The binder covers a patch of a DUF952 domain-containing protein from Actinomycetota where a largely hydrophobic helix lies beside aromatic strand residues and several loops, one of them rich in glycine. The target's sequence is: MTKILHLTETESWEAAQEAGVYRQSTRGATLAEVGYIHCSSEDQLPAVASFIYADYSGELVVLELDASAISAAGIEIRFEDGGTGELFPHFYGELQTEWVRATHRATMSDGTLSVPDINNLRGTTP

The binder is a 64-residue, three-helix minibinder, starting as: QLTRRERTFEAGYRSLERAARALGDPELIEKALERYEKAWENTDDFDPFYALFYFAMEVIREQQ

The two are predicted to dock like this:
């Protein structure tokens, strides 16, 4: 099934690890402001990054969510339409850091996302 | 004083400006806003920030 990913700033993720919980929705928008954490599939993430982080020169991280653990905890992930007919996964709640099963380093170069550890985002196999 | 919707629209617009500049695509803003405005004609049930974001993504993908 489709992986559920969230792109964030390494500094924000490190703060979340110290607190045990992540409370951002995306760059410039908090969970409290919008009501959910905005997530993406692998196919969706490159364009998300180009829109949100086009000019970002710092280190980013892709969080791979543990959908099974989240479902077992009774937390809802809704696949919702933002206006275009394309559905995006929205995580309705605070993200416990233990529900992140993997992280992958990421950077932006000329408005394009680079995630060396995720072959599917680059279209290559190992 | 700005409402929540106006603040979220402004945040989305700033993100759109950053994307257009970084990609060297000055028409991205106009194209995304055109789609956004059409969507509002039919419903106002979506968050302005994420609607602008989704329409910009649509434009970017069509230009690849």
């Amino acid at each position: 099934m489709t992986k559920i990913l969230h792109l964030t700033e390494t500094e924000s993720w490190e703060a979340a690890q110290e607190a045990g919980v992540y409370r951002q929705s995306t760059r410039g928008a908090t969970l409290a402001e919008v009501g959910y954490i905005h997530c993406s599939s692998e196919d969706q993430l490159p364009a998300v990054a180009s829109f949100i982080y086009a000019d970002y020169s710092g280190e980013l991280v892709v969080l791979e969510l543990d959908a099974s653990a989240i479902s077992a905890a009774g937390i809802e992930i809704r696949f919702e339409d933002g206006g275009t007919g394309e559905l995006f996964p929205h995580f309705y709640g605070e993200l416990q850091t233990e529900w992140v099963r993997a992280t992958h380093r990421a950077t932006m170069s000329d408005g394009t996302l680079s995630v060396p550890d995720i072959n599917n985002l680059r279209g290559t196999t190992p | 004083q700005l409402t929540r919707r106006e603040r979220t629209f402004e945040a989305g617009y700033r993100s759109l400006e950053r994307a257009a500049r970084a990609l060297g695509d000055p028409e991205l803003i106009e194209k995304a806003l055109e789609r956004y405005e059409k969507a509002w004609e039919n419903t106002d049930d979506f968050d302005p920030f994420y609607a602008l974001f989704y329409f910009a993504m649509e434009v970017i993908r069509e230009q690849q």

All structures and binding changes here are computational predictions, not observations. Each mutant is compared with the parent sequence, meaning the best design so far.

If Met57→Trp is introduced, the prediction is weaker binding. The methionine, on binder helix 3, rests against target Ala47, Val48 and Phe88. The mutant cannot be placed reliably, perhaps because a rigid indole does not fit where a flexible chain does.

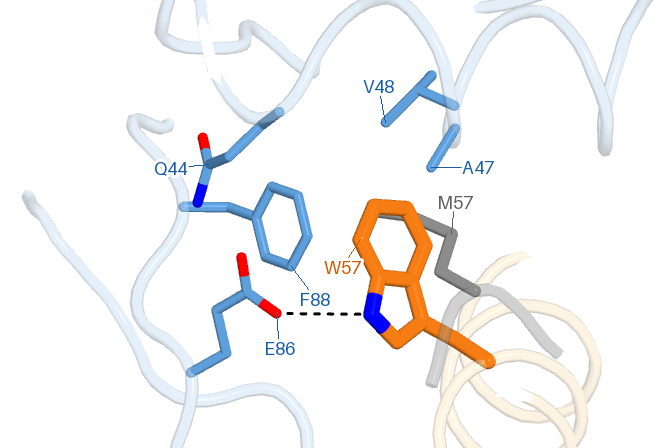
Met57→Trp, with the old side chain gray, the new one orange and target residues, including Ala47, Val48 and Phe88, blue. The close-ups each come from a single predicted structure, whose polar contacts are dashed; only those that persist from model to model count as bonds in the text.

With Leu23→Val + Arg61→Met, computed binding comes out weaker than for the parent sequence. Leu23, on helix 1, touches target Gly111, while Arg61, on helix 3, forms a salt bridge with target Glu86. The mutant's placement is uncertain. Losing the charge pair may matter, but so may shortening the leucine.

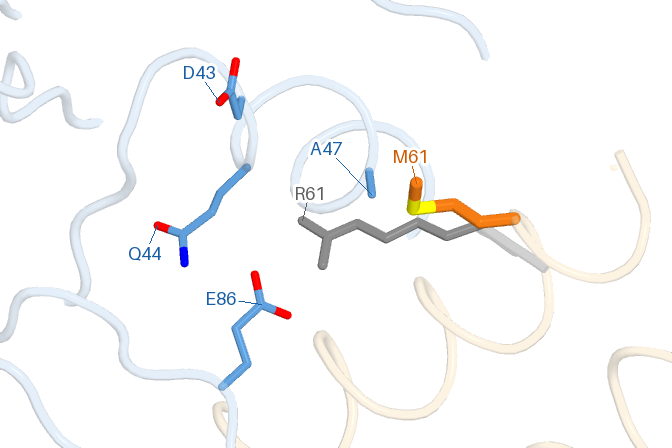
Arg61→Met, laid onto the earlier pose, near target Gln44, Ala47 and Glu86.

Gly12→Thr + Ser15→Ala probably impairs binding, according to the model. Both helix 1 positions face target Phe51, which Gly12 grazes and Ser15 lies against. No dependable complex emerges, so crowding by the branched threonine and loss of the serine hydroxyl both remain possible causes.

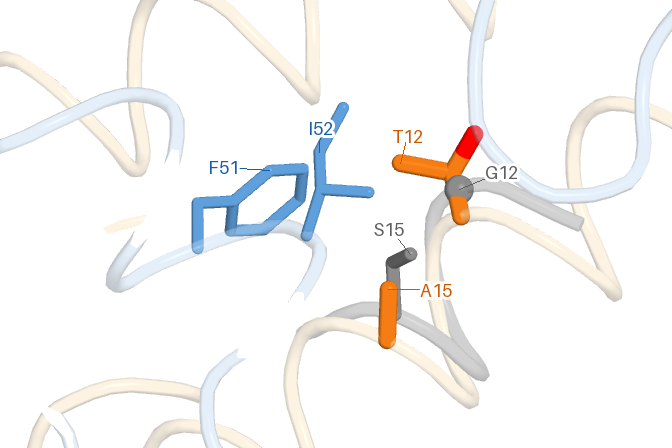
Gly12→Thr + Ser15→Ala beside target Phe51 and Ile52.

Ala56→Gly is expected to leave binding about as it is. Without its methyl group, this helix 3 position hardly reaches target Phe51. New contacts elsewhere, including binder Met57 against that same ring, may compensate. The parent sequence keeps alanine.

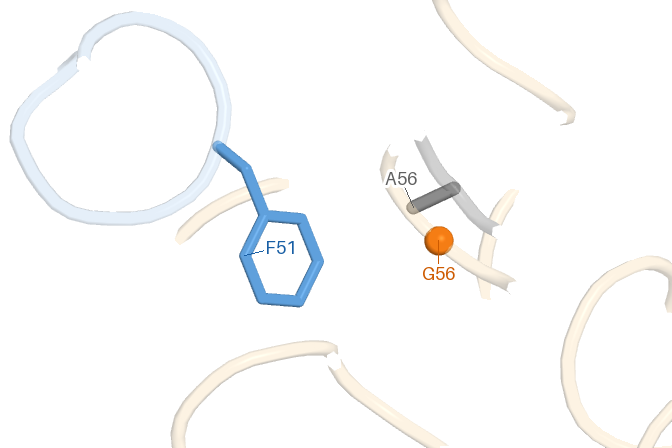
Ala56→Gly beside target Phe51.

Phe53→Trp + Tyr54→Met on the binder brings predicted binding down. On helix 3, Phe53 contacts target His38, Val48 and Phe51, and Tyr54 hydrogen-bonds to target His38 and His90. The mutant has no trustworthy placement, and the effect of the larger ring cannot be separated from that of losing the tyrosine.

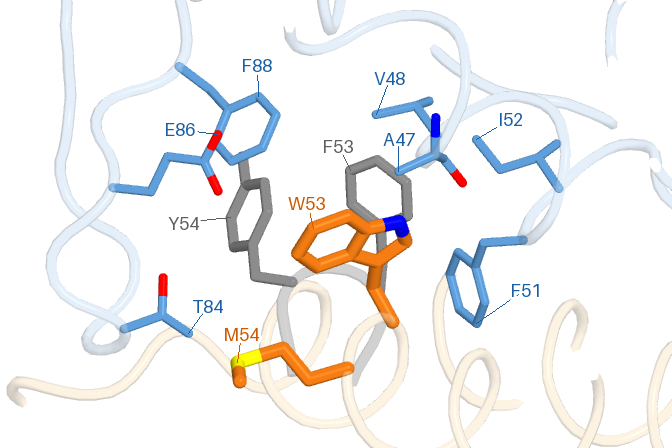
Phe53→Trp + Tyr54→Met among target Val48, Phe51, Thr84 and Phe88.

If Leu52→Asp is introduced, the computed verdict is impaired binding. Leu52, on helix 3, only brushes target Phe51, yet the mutant finds no convincing position. A carboxylate may be costly beside this nonpolar surface, or may unsettle the binder's own packing.

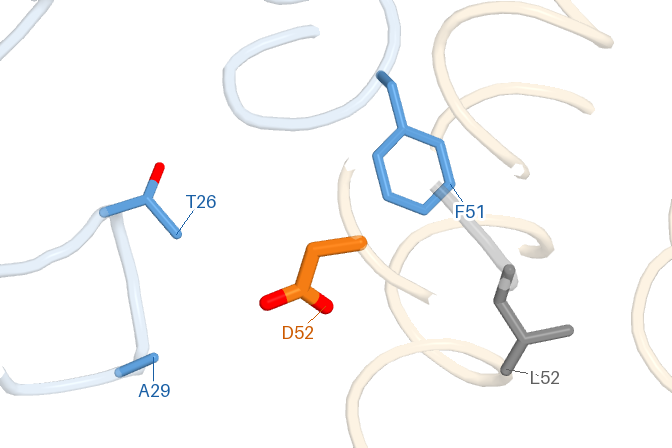
Leu52→Asp, laid onto the earlier pose, near target Thr26, Ala29 and Phe51.

With Ala19→Tyr + Trp40→Glu, predicted binding comes out far stronger. On helix 1, Ala19 reaches only target Phe51, whereas tyrosine spreads across Ser50, Phe51 and Ala54. Binder Arg4, Arg7 and Arg18 also gain contacts. Position 40, on helix 2, has no lasting contact before or after, so the tyrosine's broad ring is the likelier cause, although neither substitution is tested alone. Both enter the parent sequence.

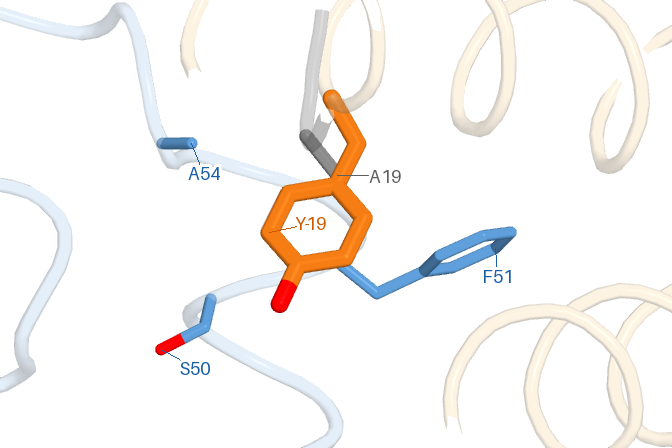
Ala19→Tyr against target Ser50, Phe51 and Ala54.

Arg18→Tyr probably weakens binding, the model indicates. Both side chains lie against target Arg27 and Asp55, and tyrosine removes the repulsion with Arg27. However, it cannot offer Asp55 a positive charge, and binder loop residue Asp47 loses its contacts with target His38 and His90. A new salt bridge from binder Arg21 to Asp55 apparently does not make up the difference.

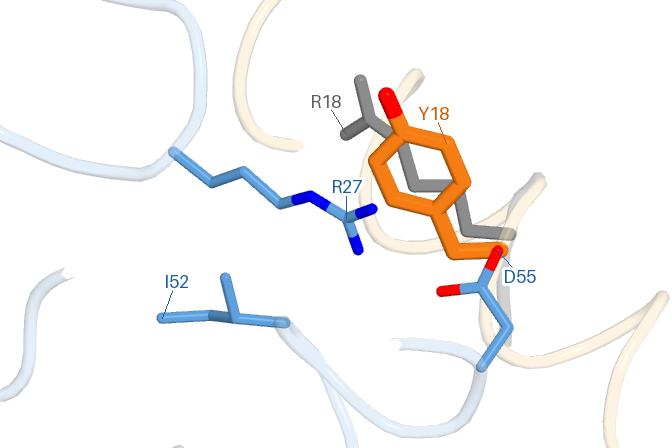
Arg18→Tyr near target Arg27, Ile52 and Asp55.

Leu16→Tyr is expected to weaken binding greatly. The leucine, on helix 1, sits against target Phe51; tyrosine instead meets target Ile52 and hydrogen-bonds to Thr26. The binder shifts, and its Arg4 and Arg7 lose contacts along target Glu33 to Gly35. The longer side chain seems to gain its hydrogen bond at the expense of the overall fit.

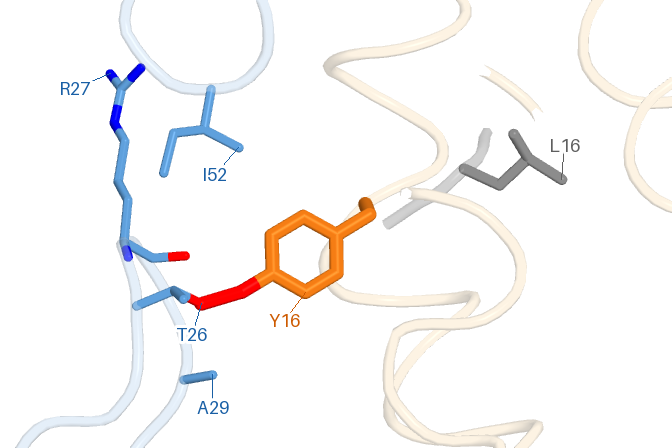
Leu16→Tyr, with the old binder laid onto the new pose, near target Thr26 and Ile52.

Arg18→Asp + Tyr50→Gln sends computed binding sharply down. Aspartate loses the arginine's contacts with target Arg27 and Asp55. In the current parent sequence, Tyr50 on helix 3 nestles against target His38, Val48, Gly82 and Phe88 and hydrogen-bonds to the Cys39 backbone. Glutamine bonds to target His90 and the Glu80 backbone but leaves His38, Cys39 and Val48. Lost aromatic packing plausibly shares the blame with the charge reversal.

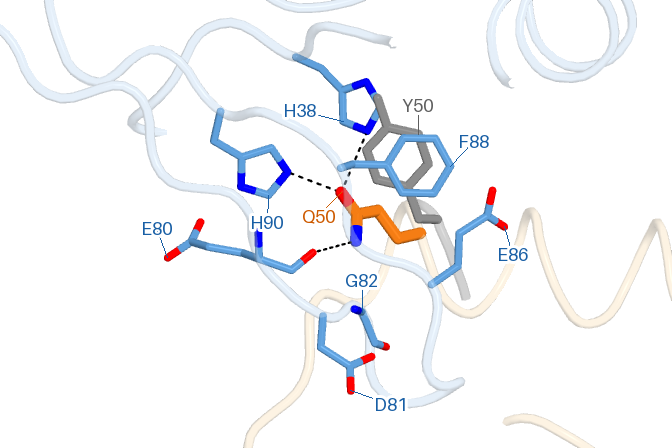
Tyr50→Gln among target His38, Glu80, Gly82, Phe88 and His90.

If Ala39→Leu is introduced, the prediction is improved binding. Alanine, on helix 2, makes no consistent contact, while leucine reaches target Gly83. Glycine leaves its backbone exposed, and a longer nonpolar side chain seems well suited to covering it. Leu39 joins the parent sequence.

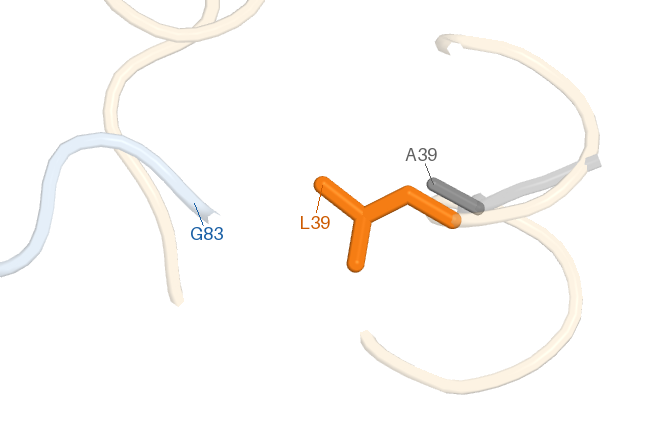
Ala39→Leu beside target Gly83.

With Arg18→Asn, modelled binding comes out weaker. The shorter, neutral asparagine still touches target Asp55 but no longer Arg27. Farther away, binder Leu39 leaves target Gly83, and binder Asp47 loses hydrogen bonds to target His38 and Asp81. Arginine's reach and charge together may outweigh the cost of a like-charged neighbour.

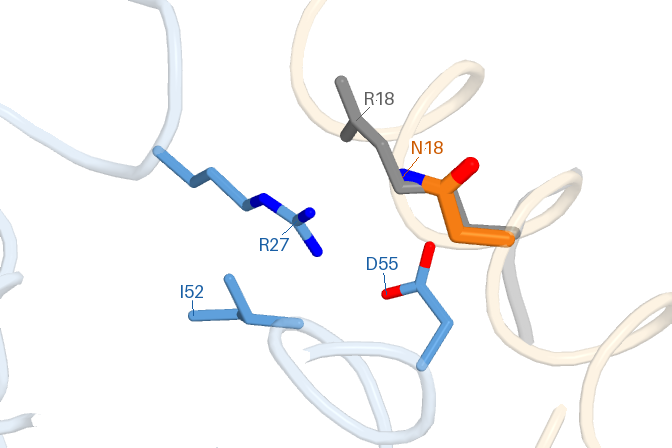
Arg18→Asn near target Arg27, Ile52 and Asp55.

Tyr19→Ile + Leu39→Asn probably impairs binding severely, by the model's estimate. Isoleucine keeps target Phe51 and Ala54 but misses Ser50, and asparagine gives up target Gly83. Both substitutions cover less of the target, which may explain the drop, though their shares are unknown.

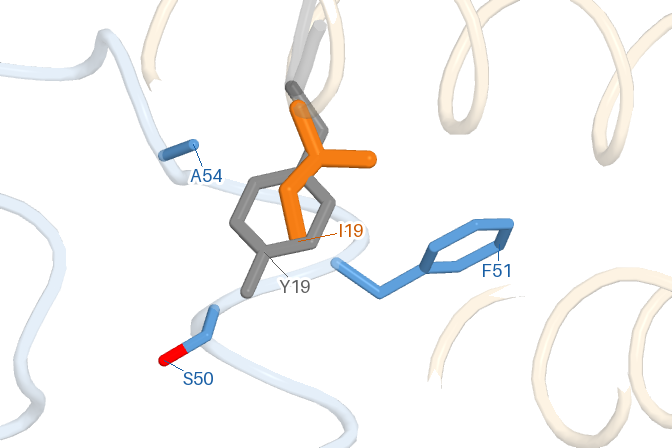
Tyr19→Ile beside target Ser50, Phe51 and Ala54.

Arg18→Trp + Phe53→Met is expected to make binding much weaker. Phe53 now spans target Ala47, Val48, Phe51 and Phe88, whereas methionine retains only Val48 and Phe51. Tryptophan keeps target Asp55 but not Arg27, and the binder moves. The phenyl ring may be needed to bridge the target's helix and strand, although its effect is not isolated.

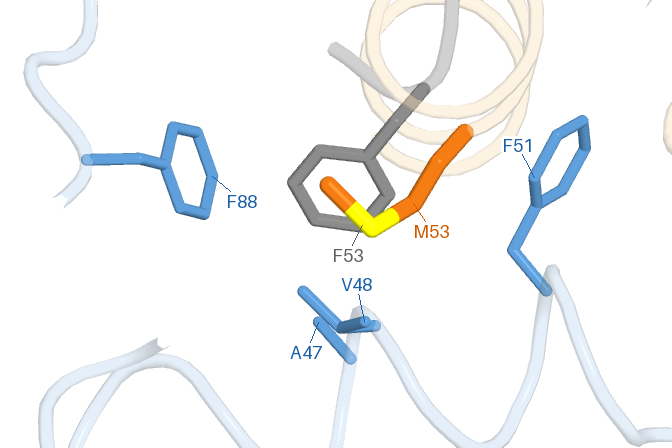
Phe53→Met among target Ala47, Val48, Phe51 and Phe88.

Tyr54→Asn on the binder takes predicted binding up. In this parent sequence, Tyr54 no longer bonds to the target histidines and simply leans on target Thr84. Asparagine hydrogen-bonds to Thr84 and the target's Gly82 backbone, and also touches Phe88. Its short amide appears to match the loop's polar groups better than the ring does. Asn54 is carried forward.

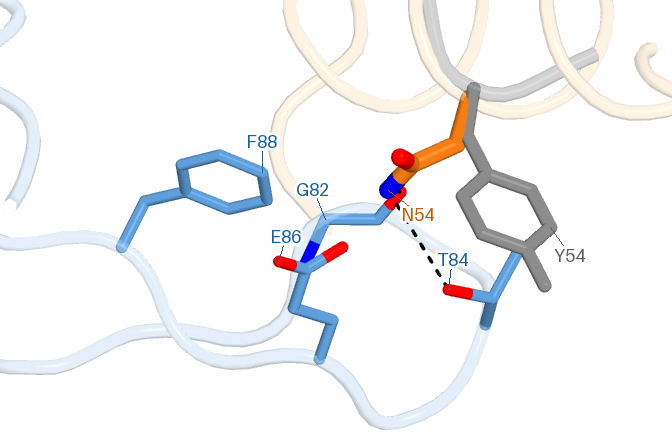
Tyr54→Asn beside target Gly82, Thr84 and Phe88.

If Arg7→Lys + Ala51→Tyr is introduced, the computed verdict is a large loss of binding. Lysine, on helix 1, adds a salt bridge to the existing contact with target Glu33. Tyrosine, on helix 3, keeps alanine's backbone hydrogen bond to target Gly82 and adds contact with Gly83. However, binder Leu39 and Phe46 both lose Gly83, and binder Arg4 loses its bond to target Ala32. The ring may displace its neighbours, though lysine could also contribute.

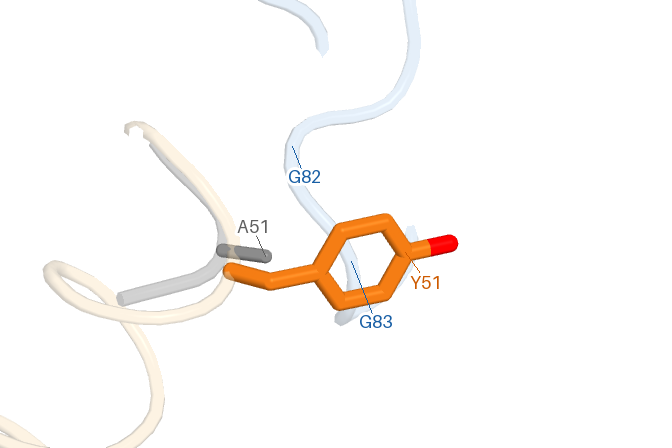
Ala51→Tyr beside target Gly82 and Gly83.

With Tyr19→Trp, predicted binding comes out about equal to that of the parent sequence. Tryptophan holds target Ser50 and Phe51 but not Ala54. Binder Leu16 and Ala56 lose Phe51, while binder Met57 gains target Ala47. Either large aromatic seems to serve here, and tyrosine stays.

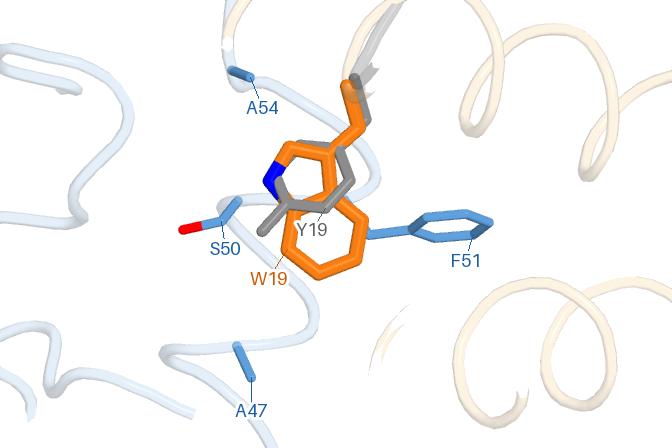
Tyr19→Trp near target Ala47, Ser50, Phe51 and Ala54.

The best design overall carries Ala19→Tyr + Ala39→Leu + Trp40→Glu + Tyr54→Asn. Its interface is modelled with confidence, and its predicted binding is far better than that of the starting design. Its sequence is: QLTRRERTFEAGYRSLERYARALGDPELIEKALERYEKLEENTDDFDPFYALFNFAMEVIREQQ

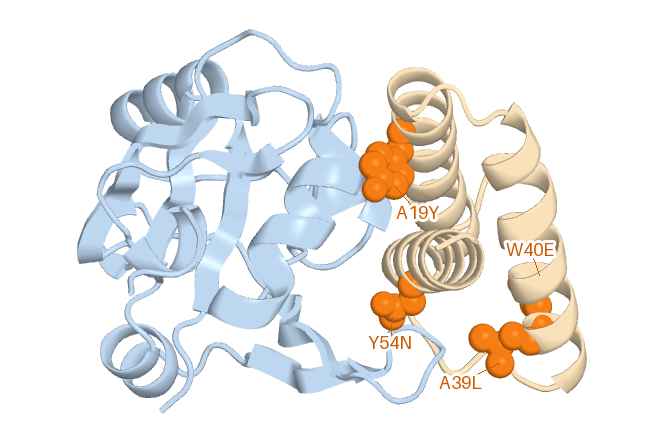
The final complex, with the target pale blue, the binder pale orange and side chains that differ from the start as orange spheres.

The predictions favor a binder that surrounds target Phe51, with a large aromatic at position 19, leucine at 16, and Phe49 and Phe53 alongside. Binder Tyr50 extends the aromatic packing to target His38 and Phe88, while binder Asp47 hydrogen-bonds to target Tyr36, His38 and Asp81. Along the target loop from Gly82 to Thr84, the favored residues are a nonpolar leucine at 39, a small alanine at 51 and a hydrogen-bonding asparagine at 54. Arginine is preferred at 18 over every replacement tried.

The same predictions argue against tyrosine at 16, tryptophan at 57 and aspartate at 52. Less directly, since the evidence comes from paired substitutions, they discourage bulk at 51 and replacing the rings at 50 and 53. They favor a new contact when the surrounding ones stay in place.